Interviewer: The target is a putative pre-16S rRNA nuclease from a Candidatus Saccharibacteria bacterium: MEAKEILGLDLGAERTGIARASNVARLAEPLMSVPTKDAISTIRKYTSEHKVEAIAIGLPRNLSGEETKQTQWVREWTDKAKQKLAIPAYWQDEATTSLLAEAKIQNSKFKIQNVDEHSLAAAILLQDFLDGAEADRMAV

The starting binder is a nanobody, numbered sequentially along its chain: EVQLVESGGGLVQAGESLRLSCAASGSTSGIKAMGWYRQPPGKQREGVAAIILGVATAYAESVKGRFAISKANAKNTVYLQMNSLRPEDTAVYYCKVIQRRRDYWGQGTQVTVSS

Folding the sequences together gives this model.
Amino acid sequence: MEAKEILGLDLGAERTGIARASNVARLAEPLMSVPTKDAISTIRKYTSEHKVEAIAIGLPRNLSGEETKQTQWVREWTDKAKQKLAIPAYWQDEATTSLLAEAKIQNSKFKIQNVDEHSLAAAILLQDFLDGAEADRMAV
Amino acid sequence: EVQLVESGGGLVQAGESLRLSCAASGSTSGIKAMGWYRQPPGKQREGVAAIILGVATAYAESVKGRFAISKANAKNTVYLQMNSLRPEDTAVYYCKVIQRRRDYWGQGTQVTVSS
Repeated sequence: MEAKEILGLDLGAERTGIARASNVARLAEPLMSVPTKDAISTIRKYTSEHKVEAIAIGLPRNLSGEETKQTQWVREWTDKAKQKLAIPAYWQDEATTSLLAEAKIQNSKFKIQNVDEHSLAAAILLQDFLDGAEADRMAV
Repeated sequence: EVQLVESGGGLVQAGESLRLSCAASGSTSGIKAMGWYRQPPGKQREGVAAIILGVATAYAESVKGRFAISKANAKNTVYLQMNSLRPEDTAVYYCKVIQRRRDYWGQGTQVTVSS
């Protein structure tokens, strides 16, 4: 049985976090962060070297589930990008990225160690995606 | 529902060590982070340490190098090893678990460090 990967994307205006998981182990892990202008080329290079069956793209709603200006920017970026990626893409709510922001804001000395925070944010949303039912996936 | 059971608190002298544990049970799939907060007497609750997706650790600057967080394999149990304790570490220590979009808090365990 051939293992395939699922990627997670945490889009920001300047930097994009990328995470991966095997569809067998289904444990998300941080992979890298890159300048957002390089995100598409980075993903295309990765998918040329690895079998990727899906990409989960974070949709950054506020904690009430409401869309923000950042949400609209992500939708617009994704509309332009999806034709170039050639892999099924799905939305994933990013309410869990507030964990990282909360830890930093509530304690200015509370620092994340040993991983890039953008790729960690991507891993968190990817794990949510993996934990969800496939029937509930929202295609881009 | 996630239930949290904390243990390991107590009274120690400055310079000694304690190990706290927090076991999560119930519907534990989807736990993304586990960690510790503390509330010193007369102060607001503050973050101490966390482990995120089992790979990333975070520490308050005041405890870095003295405290170490770890997670037991396959048990949803997190430990806080507290070395070189100081009187200012005196607090009620709370376990926190984040599952999807919900926070769960333990009942708290008292740590008292005498000079």

Where do they meet?

Designer: The structures and binding outcomes here are all computed, not measured. The binder's CDR2 covers the target's P30 and helical residues L120, A123, I124 and Q127, then runs alongside its F110 to Q113, making backbone hydrogen bonds. The binder's K32 and E61 form salt bridges with the target's D128 and K111, respectively.

Interviewer: Does K32R/A56G, in CDR1 and CDR2, strengthen or weaken the complex?

Designer: It is predicted to weaken it. K32 pairs with the target's D128, and A56 touches its V115 and L120. Arginine keeps the charge and glycine removes a methyl group, but the mutant has no reliable pose, and neither substitution can be blamed individually.

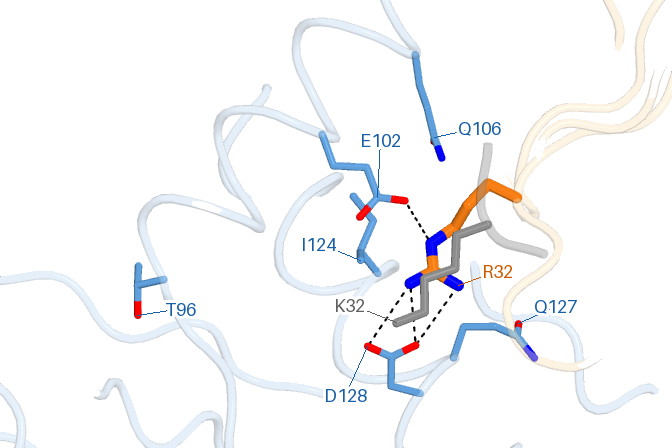
K32R near the target's I124, Q127 and D128, with the old side chain gray, the new one orange and target residues blue. Throughout, dashed lines are the polar contacts of just the one model drawn; the description keeps to bonds found in a majority of the models.

Interviewer: Is binding impaired by L53N, in CDR2?

Designer: Yes, in the prediction. L53 rests against the target's A123, I124 and Q127, and with asparagine the binder cannot be placed confidently. A polar amide probably suits this largely nonpolar patch poorly.

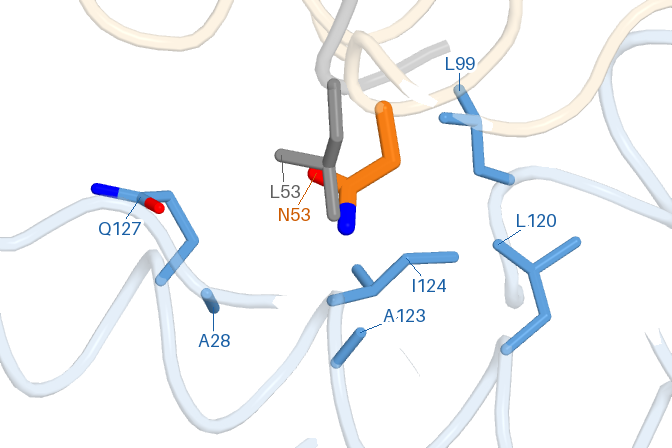
L53N beside the target's A123, I124 and Q127.

Interviewer: How does G30S/L53I compare with the best design so far?

Designer: It is expected to underperform, again with an uncertain pose. G30, in CDR1, only grazes the target's D131. Isoleucine keeps position 53 hydrophobic but branches nearer the backbone, so leucine's shape may matter, though the serine could also be responsible.

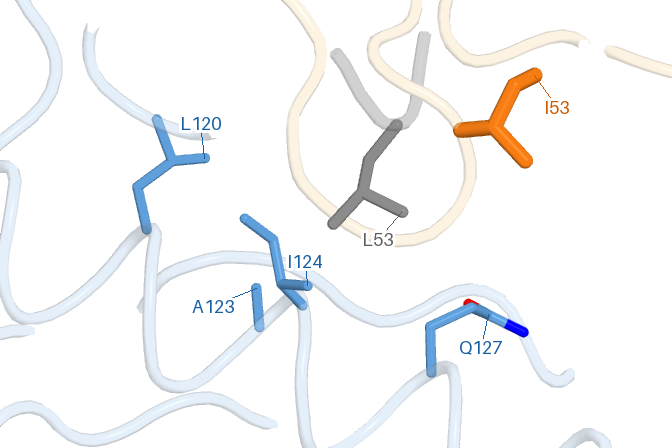
L53I with the target's L120, A123, I124 and Q127.

Interviewer: Does A58L, in CDR2, tighten or loosen the complex?

Designer: Neither, as modelled. Leucine meets the same target residues as alanine, F110 and I112. The binder's Y37 and A60 pick up contacts too, without a clear benefit. There seems to be room here, but the starting design stays.

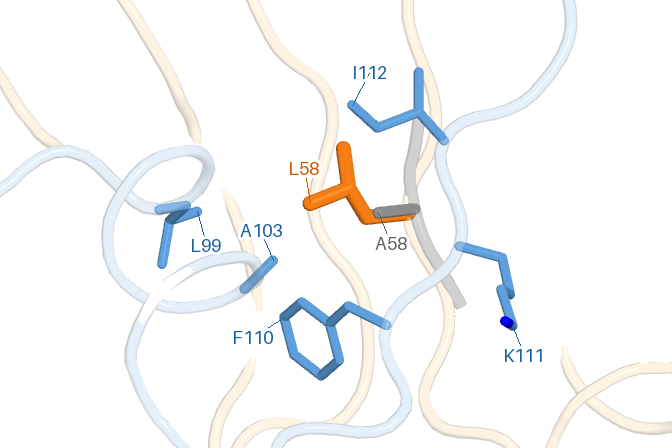
A58L next to the target's F110 and I112.

Interviewer: Does A56R harm binding?

Designer: Yes, it is predicted to. Alanine sits against the target's V115 and L120, while arginine yields no dependable pose. A long, charged side chain probably fits badly in that nonpolar spot.

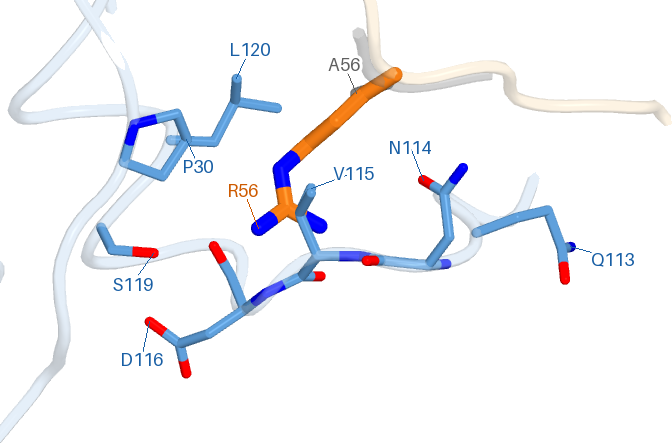
A56R superimposed on the earlier design's pose, near the target's V115 and L120.

Interviewer: How would you rate A50Y, in CDR2?

Designer: It probably matches the best design so far. Tyrosine keeps alanine's contact with the target's F110, reaches L99 and hydrogen-bonds to E102. The extra contacts bring no clear predicted gain, so it is not kept.

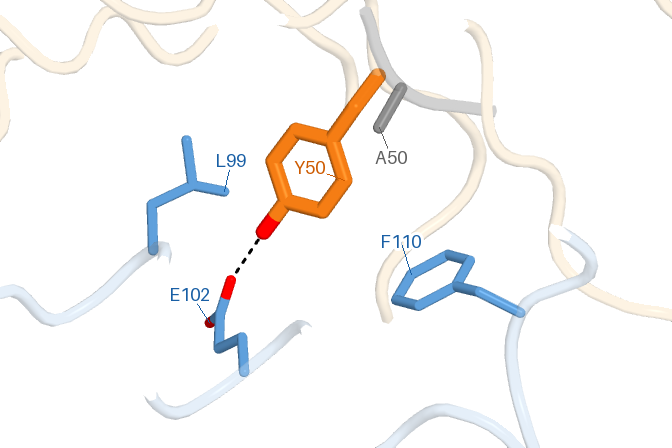
A50Y with the target's L99, E102 and F110.

Interviewer: Is the complex stronger or weaker with Y59N, in CDR2?

Designer: Its predicted strength is about the same. Both residues bond to the target's K111 backbone to backbone, which probably explains why the ring is dispensable. Y59 stays.

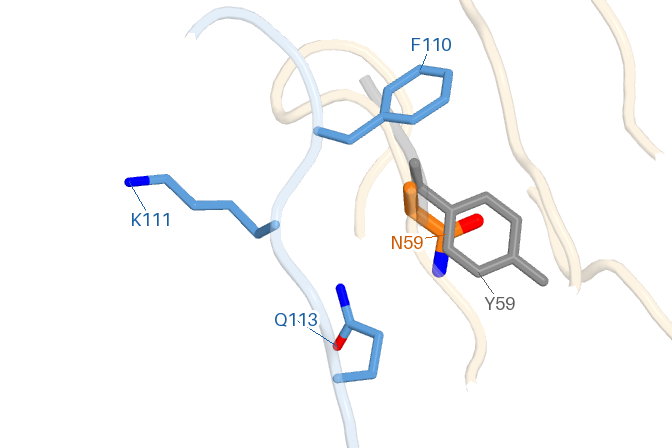
Y59N alongside the target's F110, K111 and Q113.

Interviewer: Does binding suffer with I52L/A56G, both in CDR2?

Designer: Yes, according to the prediction. I52 contacts the target's L120 and I124, and A56 its V115 and L120; the mutant has no trustworthy pose. Reshaping one side chain and removing the other may spoil the fit around L120. Both mutants containing A56G fare worse, but neither isolates it.

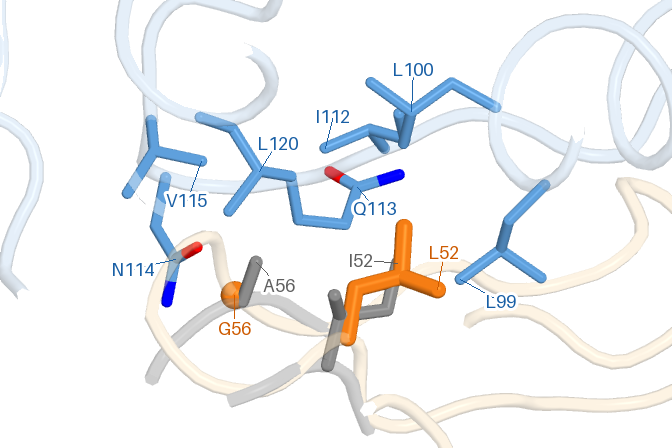
I52L/A56G overlaid on the earlier design's pose, near the target's V115 and L120.

Interviewer: How does G30R/K32Y, in CDR1, measure up?

Designer: It is predicted to outperform the start by far, and becomes the best design so far. Where glycine hardly reached the target, R30 lies against Q127 and forms a salt bridge with D131. Y32 gives up lysine's salt bridge but contacts L99, Q127 and D128, hydrogen-bonding to the backbone of the latter two and to D131. The binder's A33 also reaches L99. The pair seems to suit a surface that is partly hydrophobic and partly acidic.

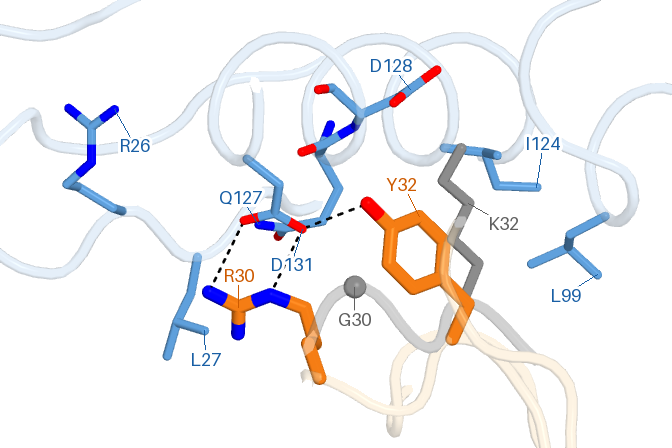
G30R/K32Y with the target's L99, Q127, D128 and D131.

Interviewer: Does I98L, in CDR3, strengthen or weaken that complex?

Designer: It weakens it greatly in the model. Isoleucine sits against the target's L99, whereas leucine only brushes L99 and T96. The binder's R30 and Y32 also lose their hold on Q127. Isoleucine's branching may help seat both loops.

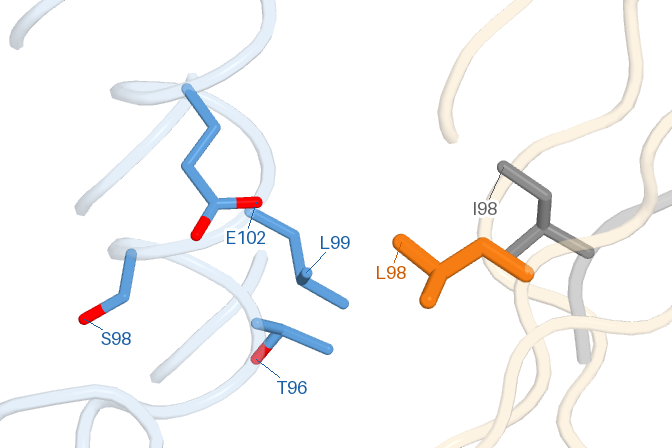
I98L near the target's T96, S98 and L99.

Interviewer: Is binding impaired by Y32T?

Designer: Yes, severely, in the prediction. Threonine still touches the target's L99 and Q127 but loses tyrosine's hydrogen bonds, probably for lack of reach. The pose shifts, bringing the binder's R30 near the target's similarly charged R26.

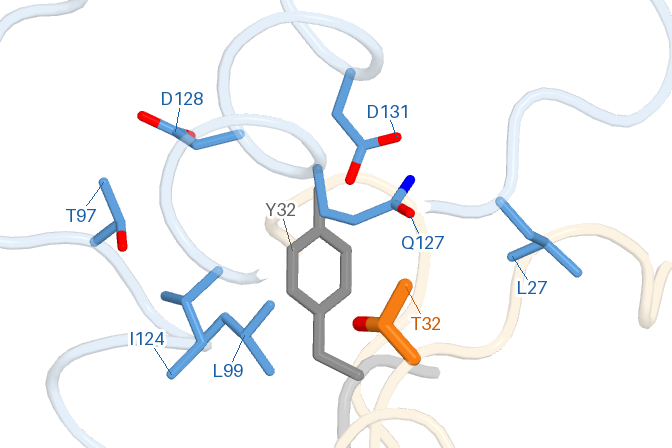
Y32T with the target's L99, Q127, D128 and D131.

Interviewer: What is your assessment of T57I, in CDR2?

Designer: It probably outperforms the best design so far, and is carried forward. Both residues use their backbone to hydrogen-bond with the target's Q113 and N114, so the contacts do not explain the predicted gain.

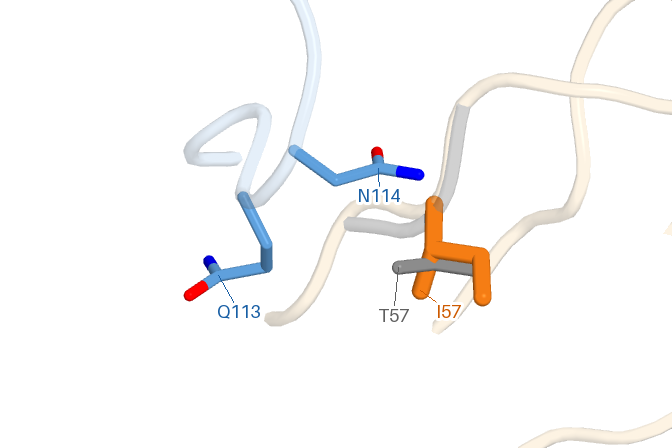
T57I beside the target's Q113 and N114.

Interviewer: Does R102N, in CDR3, help or hurt the complex?

Designer: Neither, as computed. Arginine and asparagine both lack a lasting contact with the target here, which fits the unchanged outcome. R102 remains.

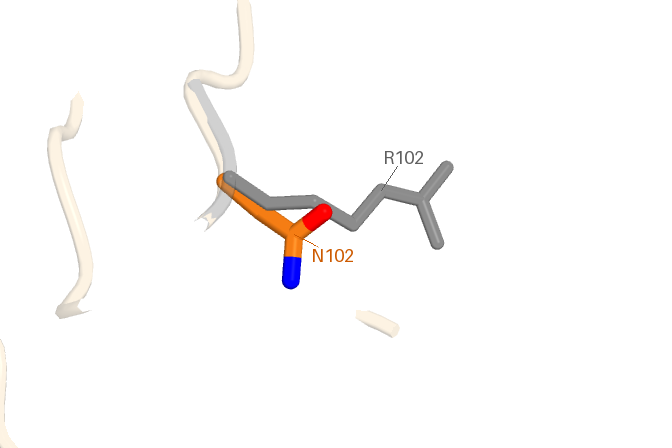
R102N, with no target residue close enough to be drawn.

Interviewer: Does R30N/Y32G compromise binding?

Designer: Yes, the predicted loss is large. N30 hydrogen-bonds to the backbone of the target's R26 in place of arginine's salt bridge with D131, and G32 keeps none of tyrosine's contacts. CDR1 apparently loses its grip on the helix.

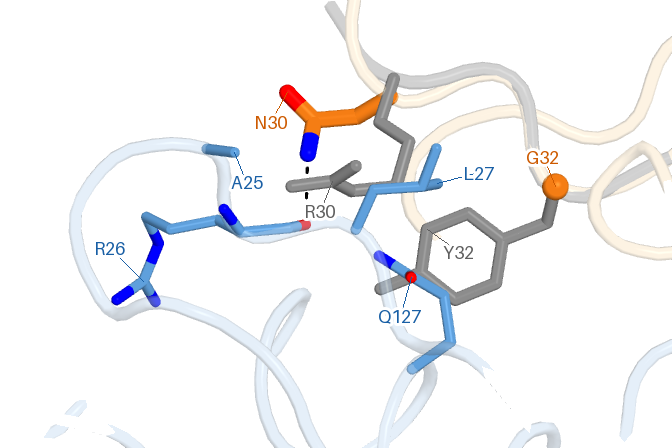
R30N/Y32G near the target's R26, L27 and Q127, with the old binder overlaid on the new pose.

Interviewer: How does Y32R compare with the best design so far?

Designer: It is expected to fall far short. R32 forms salt bridges with the target's D128 and D131, but lacks tyrosine's L99 contact and hydrogen bonds to the target's backbone. The binder's R30 also loses its bridge to D131, so the arginines may compete. Charge seems no replacement for tyrosine's shape and hydroxyl.

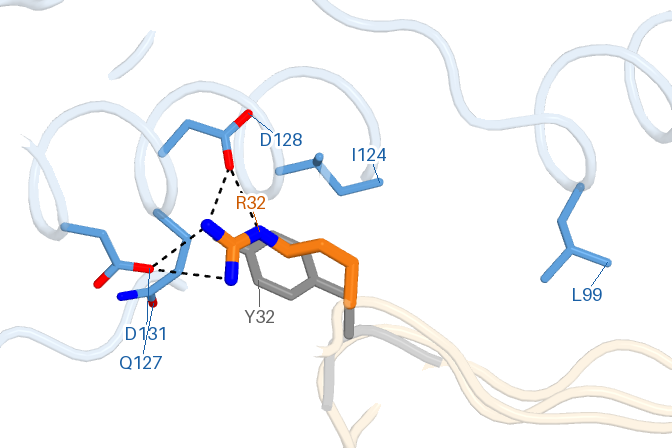
Y32R with the target's L99, Q127, D128 and D131.

Interviewer: Does G54N, in CDR2, strengthen or weaken the complex?

Designer: It is predicted to strengthen it, and is kept. Neither residue touches the target consistently, and the binder's Y37 even loses a hydrogen bond to the target's E102. An effect on loop shape is possible, but the contacts offer no explanation.

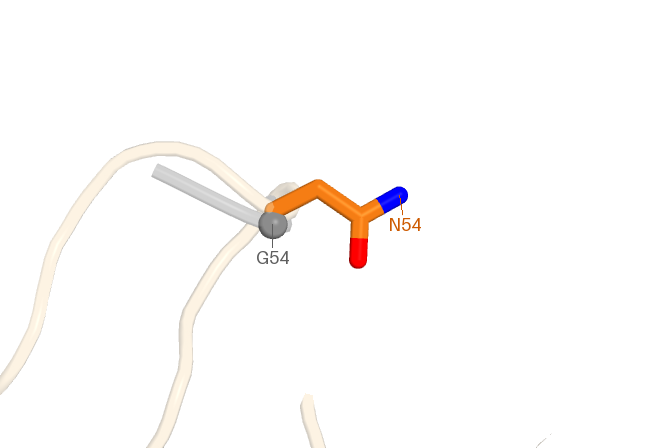
G54N, with no target residue near enough to show.

Interviewer: Is binding impaired by R30G?

Designer: Yes, heavily, as modelled. Glycine loses the contacts with the target's Q127 and D131, including the salt bridge, and the binder's A33 and I52 slip from L99 and I124, respectively. Since Y32 is still present, the arginine appears to matter in its own right.

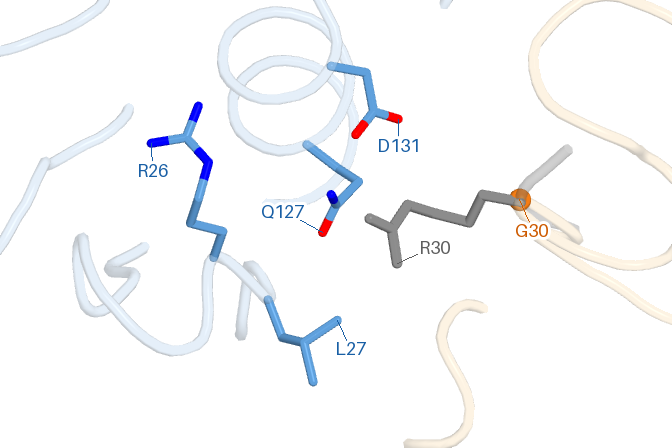
R30G near the target's Q127 and D131.

Interviewer: How do you judge D103R, in CDR3?

Designer: It is predicted to underperform by a wide margin. D103 hydrogen-bonds to the target's S98 but sits near its similarly charged E102. Arginine makes a salt bridge with E102, yet the S98 bond goes, and the binder's R30 and Y32 lose contact with Q127 and L99, respectively. The local charge match may come at the cost of the wider fit.

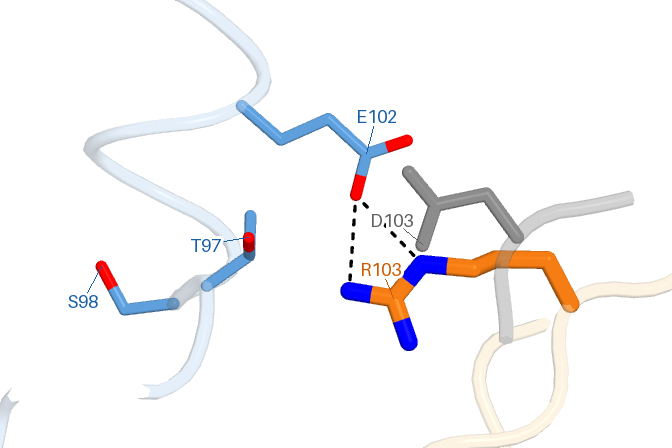
D103R with the target's T97, S98 and E102.

Interviewer: Which design comes out best overall?

Designer: The one carrying G30R/K32Y/G54N/T57I, with a confidently modelled interface and far better predicted binding than the start: EVQLVESGGGLVQAGESLRLSCAASGSTSRIYAMGWYRQPPGKQREGVAAIILNVAIAYAESVKGRFAISKANAKNTVYLQMNSLRPEDTAVYYCKVIQRRRDYWGQGTQVTVSS

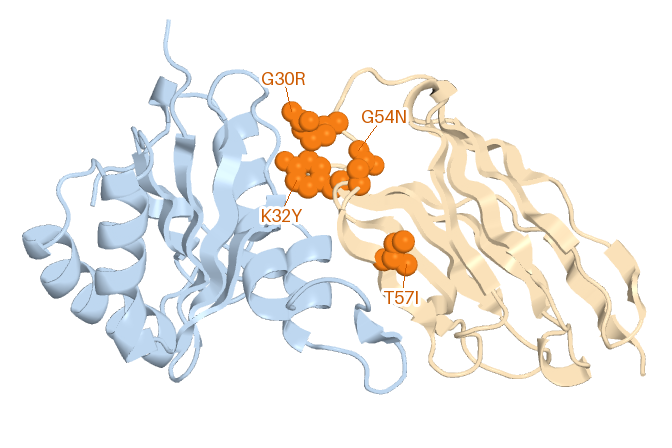
The final complex, with the target pale blue, the binder pale orange and side chains that differ from the start as orange spheres.

Interviewer: What does this target want from a binder?

Designer: The predictions favor arginine at binder position 30, pairing with the target's D131, and tyrosine at 32, spanning its L99, Q127 and D128. In CDR2, they favor hydrophobic I52 and L53 and a small A56 against the target's surface from L120 to Q127, with the backbone at 57 and 59 bonding to its Q113 and K111. N54 and I57 help for unclear reasons.

In CDR3, they favor I98 against the target's L99 and D103 bonding to its S98. The binder's K96 also pairs with the target's E102, and R100 and R101 with its D128, though these are untested. Positions 50, 58, 59 and 102 tolerate the substitutions tried.

The predictions argue against shortening 30 or 32, a polar amide at 53, leucine at 98, and arginine at 32, 56 or 103. Even on this acidic surface, an added salt bridge can accompany worse predicted binding when the surrounding fit is lost.